# Tuning an antibody Fv against a lipoyl-binding domain

The starting design was an antibody Fv, a pair of heavy and light variable domains, placed against a lipoyl-binding domain-containing protein from Bacillales. Every structure and binding effect described here was predicted by computer, not measured.

Target sequence: MFEELITSPYNGVVQQVLVKEHVRIYEWEPLFMIKNDNGELLPVKVGVSGEIQSLEVQEGDNVIPGMVLAYVKEELVVSACD

Starting design: VH: EVQLVQSGPELKKPGASVKVSCKASGYTFTFYAINWVRQAPGQGLEWMGWISVLEGYATYADDFKGRFVFSLDTSVSTAYLQISSLKAEDTAVYYCERLGRGSNWGQGTLVTVSS VL: DIQVTQSPSSLSASVGDRVTITCITSTDIRSRLNWYQQKPGKVPKLLISGASYLKPGVPSRFSGSGSGTDFTLTISSLQPEDVATYYCLQLYGGTWTFGQGTKVEIK

The two are predicted to dock like this:
Amino acid sequence: MFEELITSPYNGVVQQVLVKEHVRIYEWEPLFMIKNDNGELLPVKVGVSGEIQSLEVQEGDNVIPGMVLAYVKEELVVSACD
Amino acid sequence: EVQLVQSGPELKKPGASVKVSCKASGYTFTFYAINWVRQAPGQGLEWMGWISVLEGYATYADDFKGRFVFSLDTSVSTAYLQISSLKAEDTAVYYCERLGRGSNWGQGTLVTVSS
Amino acid sequence: DIQVTQSPSSLSASVGDRVTITCITSTDIRSRLNWYQQKPGKVPKLLISGASYLKPGVPSRFSGSGSGTDFTLTISSLQPEDVATYYCLQLYGGTWTFGQGTKVEIK
Repeated sequence: MFEELITSPYNGVVQQVLVKEHVRIYEWEPLFMIKNDNGELLPVKVGVSGEIQSLEVQEGDNVIPGMVLAYVKEELVVSACD
Repeated sequence: EVQLVQSGPELKKPGASVKVSCKASGYTFTFYAINWVRQAPGQGLEWMGWISVLEGYATYADDFKGRFVFSLDTSVSTAYLQISSLKAEDTAVYYCERLGRGSNWGQGTLVTVSS
Repeated sequence: DIQVTQSPSSLSASVGDRVTITCITSTDIRSRLNWYQQKPGKVPKLLISGASYLKPGVPSRFSGSGSGTDFTLTISSLQPEDVATYYCLQLYGGTWTFGQGTKVEIK
């Protein structure tokens, strides 16, 4: 299992948090909606499935690029290939 | 519990340097940025800039570009503010704040610059 | 730099009064505004982020509103413990700016 930090790519405010601690997430599902400085509402997604280990922000929090939004324990999908 | 504990007061002469420390505990230090704010005696708050702990990248307000340097030691969960070529107008309380979640401020560090 | 004009610079009100503090910015900052409280002799405390998001533990008598260039902090029923200086901070773009502060007193 690998651990992944989900970071903000934007200056902005957390508009929505779409996940909770200890819930399973799926590849490319939106986890957060960030309203950036231009007023655009942008999703934050990751390309892995896994479980949210910690949630580091809540709605209304200000973020800058590189701040951690969540910490995910990645689960690799094992193919049925023997 | 989240805590930011700053170094003690400093008395300095003009032209000297000072390094203020801000030791974080109760959270994962690399997950949040650190904001630096100044308050001269009897005055309002001034935003100095922030540093991304994960990436180590700092942004400074225009008035604080030059003599003011933010740095980090992640091995001891500590942020630093260094001020070089101190001037009398640098006399102030300097605060660190964990940017983002909650409201977590250091207790402030008084730097006094006098001849 | 984005100019921030906070008003009034000071006010005096009775316990139970509704108090309104305003910040006006020189350019549209969307909702990128924080409100801070600093009680005498204390460190600042973040009350409101994103113009209107009340932080956990902040009494519900505090509220924030506005977007664009005009922003308001409201205390619906002033209490003795609300004696403080209040600051707005604009966080739009690469440089951030505090307002000059509003000192609130009980008369």

Residues are numbered sequentially along each chain, not by an antibody scheme. Those marked heavy or light belong to the binder.

The heavy chain covered a mostly nonpolar patch. Heavy F31 lay against target L5, E56 and V68, while heavy A33, W50 and L99 gathered around target I64, with M67 alongside. The light chain met more polar ground: light R32 and K55 formed salt bridges with target D37 and D61, respectively, and light N34 hydrogen-bonded to target N62.

## 1. Heavy G100S + light S49T

Heavy G100S + light S49T reduced predicted binding relative to the starting design. Heavy G100, in CDR-H3, had grazed target D61, N62 and M67, and the framework residue light S49 had hydrogen-bonded to the backbone of target G60. The mutant could not be placed reliably. Both swaps added bulk close to the target, so either might have caused crowding.

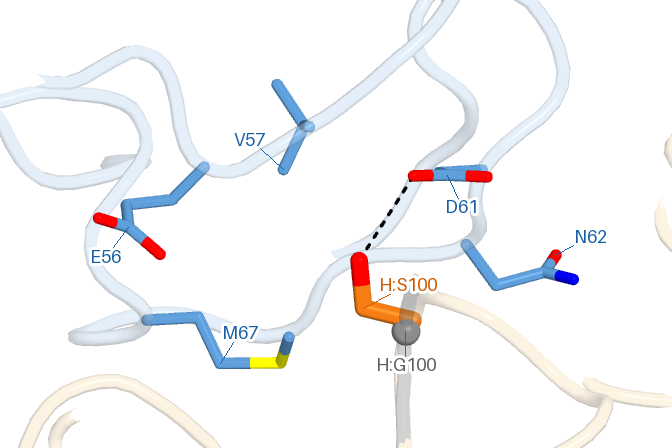
Heavy G100S near target D61, N62 and M67, with the old side chain in gray, the new one in orange and target residues in blue. Throughout, dashed lines are the polar contacts of just the one model drawn; the description keeps to bonds found in a majority of the models.

## 2. Heavy W50F

Heavy W50F outperformed the starting design in silico. Both rings at this CDR-H2 position rested against target I64, and elsewhere heavy Y32 lost its packing against target E56. The smaller ring may have fitted the isoleucine more comfortably, but the contacts did not explain the gain. This mutant became the working design.

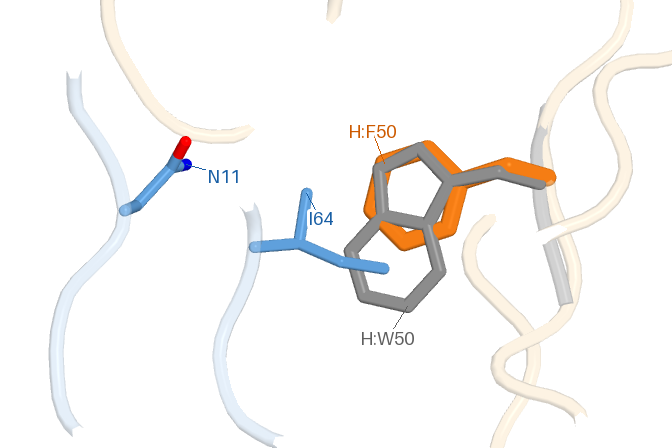
Heavy W50F beside target N11 and I64.

## 3. Heavy E55Y

The predicted effect of heavy E55Y was strongly negative. The CDR-H2 glutamate had lain against target G66, whereas the tyrosine mutant had no dependable binding arrangement. A glycine presents little more than backbone, and this loop perhaps offered no niche for a broad, rigid ring.

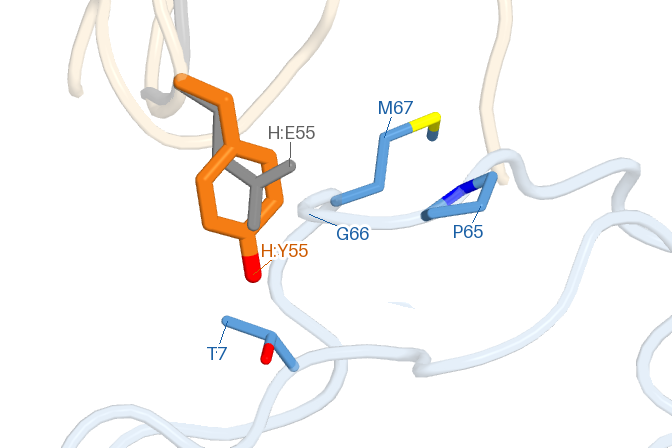
Heavy E55Y laid onto the earlier design's pose, near target T7, P65, G66 and M67.

## 4. Light S49L

With light S49L, predicted binding was sharply reduced. Leucine lacks the hydroxyl needed for serine's hydrogen bond to the target G60 backbone, and the complex was no longer modelled with confidence. A small polar side chain probably suited this close approach, a reading consistent with the earlier mutant carrying threonine here.

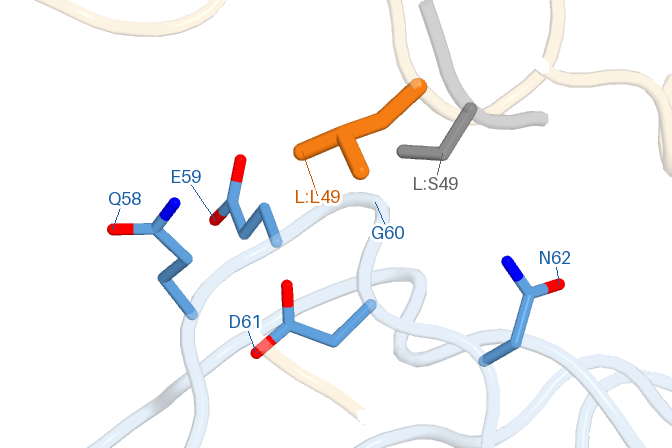
Light S49L facing the target stretch from Q58 to N62.

## 5. Heavy S52V

Heavy S52V greatly improved predicted binding. The CDR-H2 serine had only brushed target I64 and P65, but valine settled against target I64 and G66. Heavy Y32 also regained its packing against target E56, although heavy L99 lost its own against target M67.

The likely reason was that a compact hydrophobic side chain covered this nonpolar surface better than a hydroxyl could. The swap joined heavy W50F in the working design.

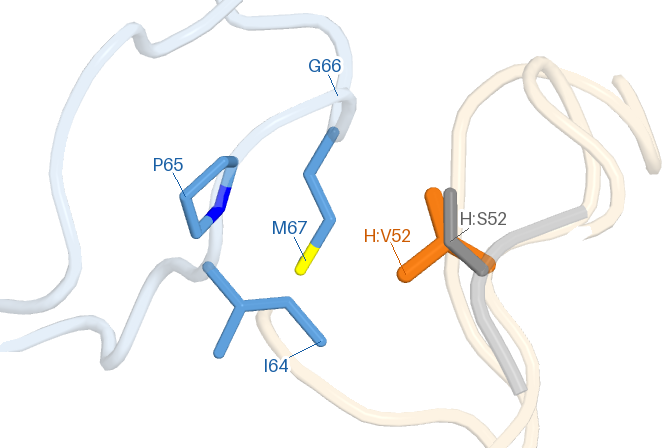
Heavy S52V beside target I64, P65, G66 and M67.

## 6. Heavy Y32R + light S49D

The mutant heavy Y32R + light S49D underperformed badly in silico. Heavy Y32, in CDR-H1, had leaned on target E56 and hydrogen-bonded to both its side chain and its backbone, while light S49 had bonded to target G60. No reliable new contacts could be assigned. Arginine might have lost the ring's fit despite its complementary charge, or aspartate might have been repelled by target E59 and D61.

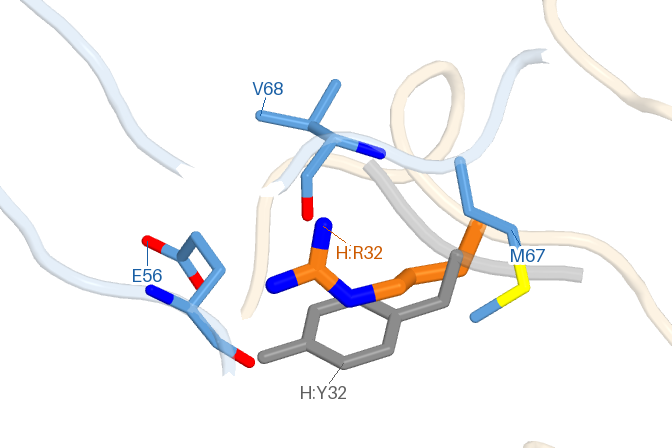
Heavy Y32R superimposed on the earlier design's pose, with target E56, M67 and V68.

## 7. Light R32L

Light R32L had a negative predicted effect. The CDR-L1 arginine had made a salt bridge with target D37, hydrogen-bonded to target N62 and the G12 backbone, and touched target G12 and V13. Leucine merely rested against target G12 and D37, and light G93 lost its backbone hydrogen bond to that aspartate.

Heavy L99 gained packing against target I64 and M67, as did heavy R101 against target D61, but apparently this did not repay the lost polar bonds.

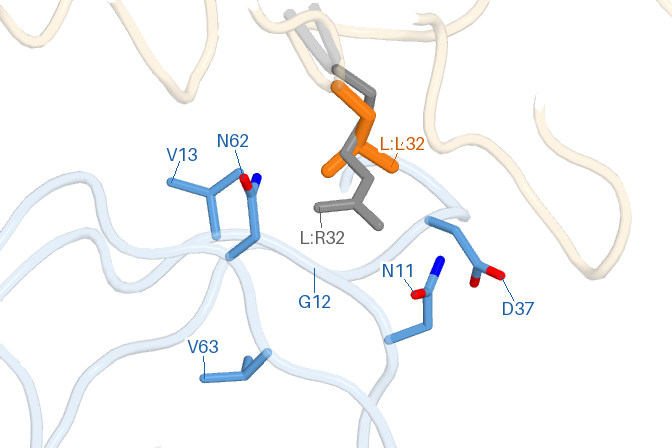
Light R32L among target G12, V13, D37 and N62.

## 8. Heavy F31K + heavy V52M

Predicted binding was greatly reduced by heavy F31K + heavy V52M. The CDR-H1 phenylalanine had spanned target L5, E56, V68 and Y71, and the valine had fitted against target I64 and G66. The mutant's placement was uncertain. Lysine would bring charge to a largely hydrophobic site and methionine might be too long, but their effects could not be separated.

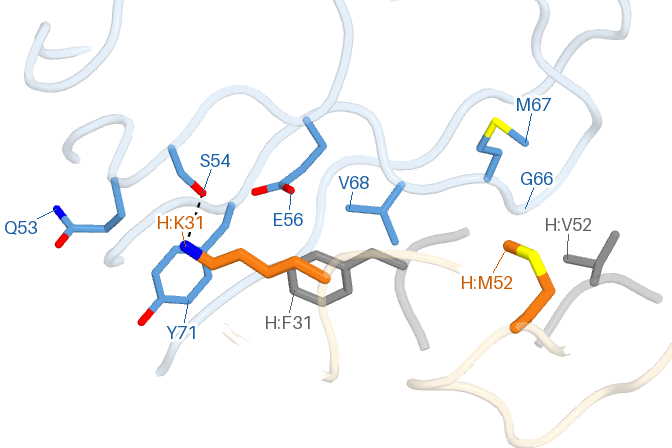
Heavy F31K + heavy V52M with target E56, G66, M67, V68 and Y71.

## 9. Heavy A33L + heavy E55Y

For heavy A33L + heavy E55Y, the predicted effect was again strongly negative. Heavy A33 had sat against target M67 and heavy E55 against target G66, and no trustworthy complex emerged after the swaps. The tyrosine had already been very costly alone, so this mutant said little about whether leucine could fit at heavy position 33.

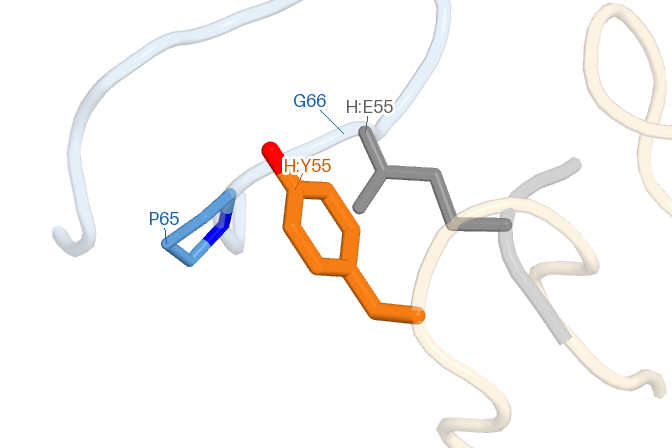
Heavy E55Y next to target P65 and G66.

## 10. Heavy L99F + light R32L

Heavy L99F + light R32L outperformed the working design in silico. In CDR-H3, heavy L99 had only skimmed target I64 and M67, whereas phenylalanine pressed against both and reached target N62. Light L32 again traded arginine's polar bonds for packing against target G12 and D37, and light G93 again lost its bond to target D37. Elsewhere, light R30 gained a hydrogen bond to the target D37 backbone, heavy R101 met target D61, and light Y53 met target V13.

Light R32L alone had underperformed on the same background, which pointed to the phenylalanine as the source of the gain, probably through better filling of the space. Both swaps were carried forward.

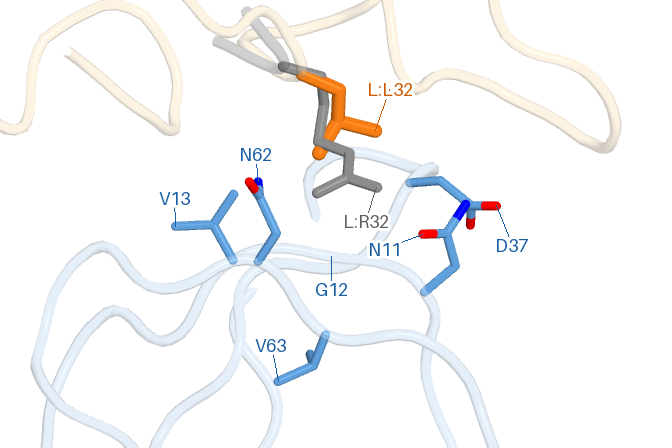
Light R32L with target G12, V13, D37 and N62 around it.

## 11. Heavy G56R

Heavy G56R left predicted binding essentially unchanged. Neither glycine nor arginine at this CDR-H2 position made lasting contact with the target, so the added side chain presumably lay in solvent. The swap was not kept.

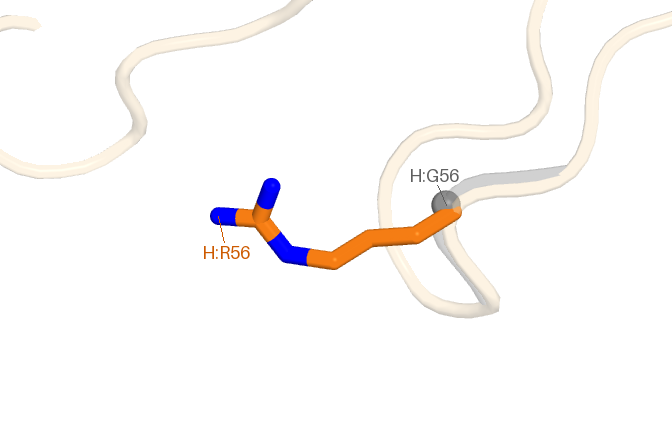
Heavy G56R, with no target residue near enough to be drawn.

## 12. Heavy F31K + heavy F99W

In silico, heavy F31K + heavy F99W underperformed by a wide margin. Heavy F31 had covered target L5, E56, V68 and Y71, and heavy F99 had covered target N62, I64 and M67. The mutant yielded no convincing complex. Both mutants containing heavy F31K had now fared poorly, which cast suspicion on the lysine without isolating it; tryptophan might also have been too large.

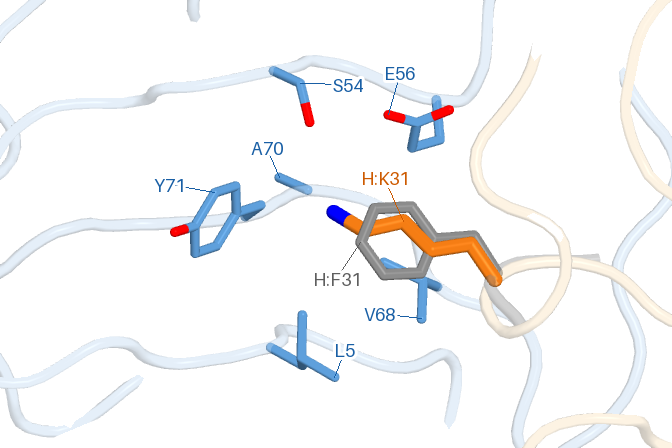
Heavy F31K laid onto the earlier design's pose, near target L5, E56, V68 and Y71.

## 13. Heavy F50W + light R30G

Predicted binding stayed about the same with heavy F50W + light R30G. The restored tryptophan touched target I64, as phenylalanine had. In CDR-L1, glycine gave up arginine's hydrogen bond to the target D37 backbone and its contact with target N38 and G39. Light L91 gained a backbone hydrogen bond to target N11, while heavy R101 lost contact with target Q58.

Because phenylalanine had earlier been favored at heavy position 50, the swaps may have offset each other. Neither was retained.

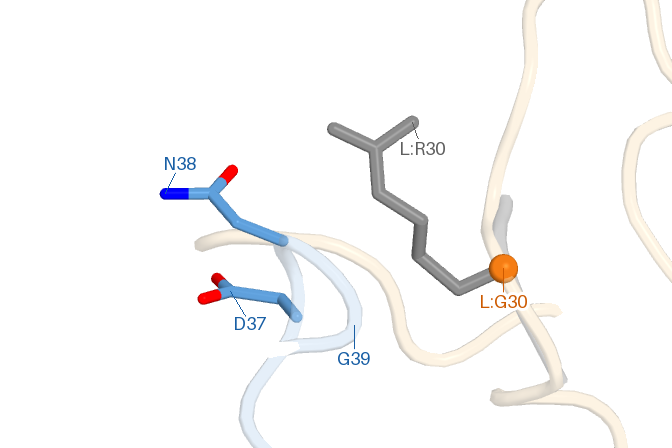
Light R30G beside target D37, N38 and G39.

## 14. Heavy Y32W

Heavy Y32W reduced predicted binding. Tryptophan still lay against target E56 and also reached target M67, but it lost tyrosine's hydrogen bonds to the glutamate's side chain and backbone. Those bonds seemed to be worth more than a larger aromatic surface.

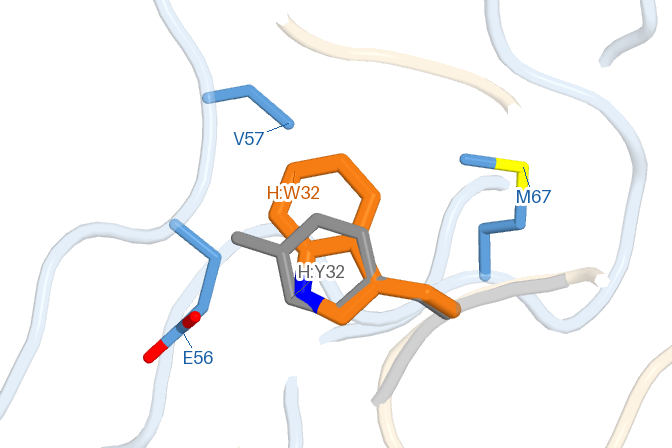
Heavy Y32W near target E56, V57 and M67.

## 15. Light L32T

Light L32T had a large negative predicted effect. Leucine had bridged target G12 and D37, and with threonine the binder's position became unclear. The shorter side chain probably could supply neither leucine's packing nor the long-reaching polar bonds of the original arginine.

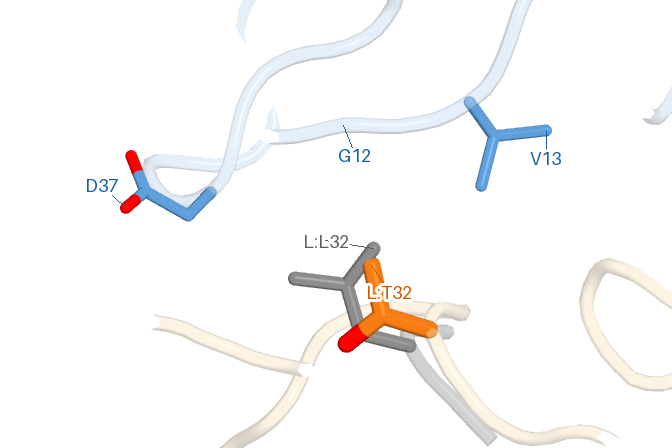
Light L32T superimposed on the earlier design's pose, with target G12, V13 and D37.

## 16. Light Y53R + light Y92H

The mutant light Y53R + light Y92H underperformed the working design in silico. In CDR-L2, light Y53 had lain across target V13, E59 and G60 and hydrogen-bonded to target Q15; arginine kept only the glycine contact. In CDR-L3, histidine preserved the packing against target D37 and added a hydrogen bond to its backbone, as light R30 lost its own. Light L91 gained a backbone bond to target N11.

The lost contacts of light Y53 offered the most plausible explanation, although neither swap was tested alone.

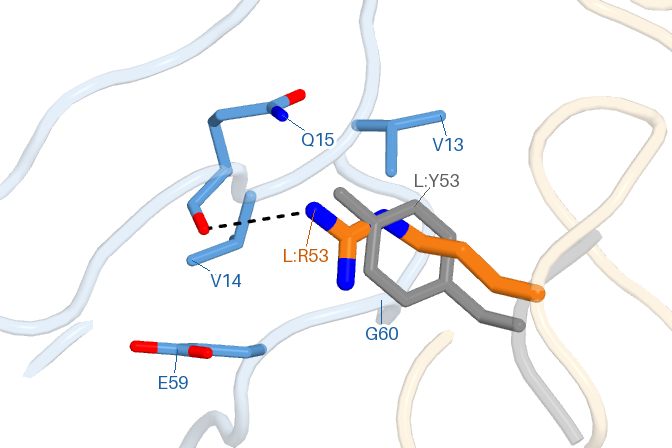
Light Y53R facing target V13, Q15, E59 and G60.

## 17. Light R30S + light G94S

The predicted effect of light R30S + light G94S was positive. Light R30 had bonded to the target D37 backbone and leaned on target N38 and G39, whereas serine made only glancing contact with that region. Light position 94, in CDR-L3, had no persistent target contact before or after.

Nearby, however, light L91 and G93 both gained backbone hydrogen bonds to target N11. The loops may have settled differently, though neither swap could be credited alone. Both entered the working design.

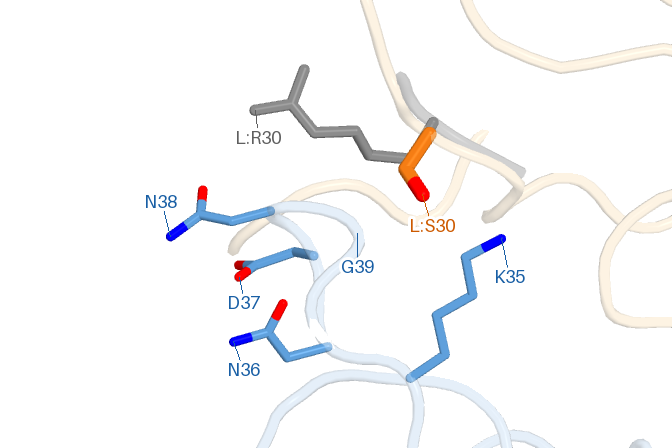
Light R30S alongside the target stretch from K35 to G39.

## 18. Heavy Y57I

With heavy Y57I, predicted binding was roughly unchanged. The CDR-H2 tyrosine had hydrogen-bonded to the backbone of target P65, while isoleucine made no stable contact. Heavy E55 also lost its packing against target G66, and light Y53 its bond to target Q15. The contacts did not explain why these losses cost so little, and the swap was not kept.

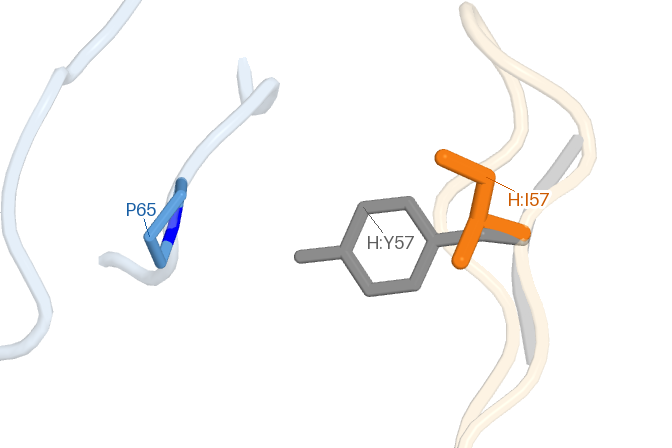
Heavy Y57I near target P65.

## The resulting design and what the target favored

The best design overall was mutant 17, which carried heavy W50F + S52V + L99F and light R30S + R32L + G94S. Its predicted binding was greatly improved over the start, and its interface was modelled with confidence.

Final design: VH: EVQLVQSGPELKKPGASVKVSCKASGYTFTFYAINWVRQAPGQGLEWMGFIVVLEGYATYADDFKGRFVFSLDTSVSTAYLQISSLKAEDTAVYYCERFGRGSNWGQGTLVTVSS VL: DIQVTQSPSSLSASVGDRVTITCITSTDISSLLNWYQQKPGKVPKLLISGASYLKPGVPSRFSGSGSGTDFTLTISSLQPEDVATYYCLQLYGSTWTFGQGTKVEIK

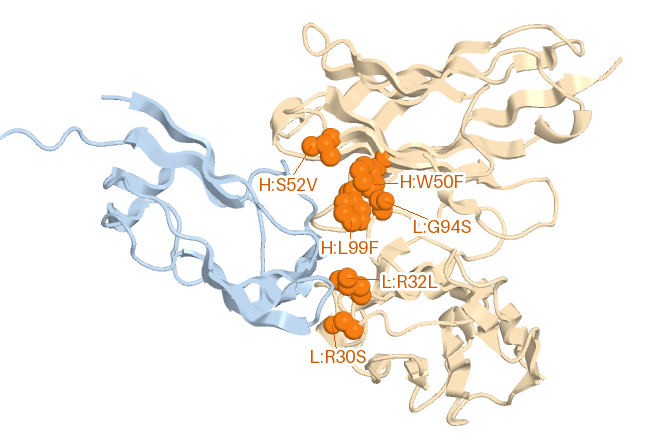
The whole final complex, with the target in pale blue, the binder in pale orange and side chains that differ from the start as orange spheres.

The predictions favored closely fitted hydrophobic side chains around target I64, G66 and M67: valine at heavy 52 and phenylalanine at heavy 50 and 99, supported by heavy A33 and light W96. Heavy F31 covered the neighboring patch at target L5, V68 and Y71.

On the polar surface, the better-predicted designs kept their hydrogen-bonding partners: tyrosine at heavy 32 for target E56, a small serine at light 49 for the target G60 backbone, and tyrosine at light 53 near target Q15. Light N34 and K55 still paired with target N62 and D61 but were never varied. Light 32 seemed to need reach, with arginine favored over leucine in the direct comparison and leucine far ahead of threonine. Light 30 could be small, in designs where the CDR-L3 backbone engaged target N11.

The predictions argued against leucine at light 49, threonine at light 32, tyrosine at heavy 55 and tryptophan at heavy 32. Less directly, paired swaps also cautioned against replacing the aromatic rings at heavy 31, heavy 32 and light 53 with charged side chains. Added bulk was favored where it turned a loose nonpolar contact into a snug one.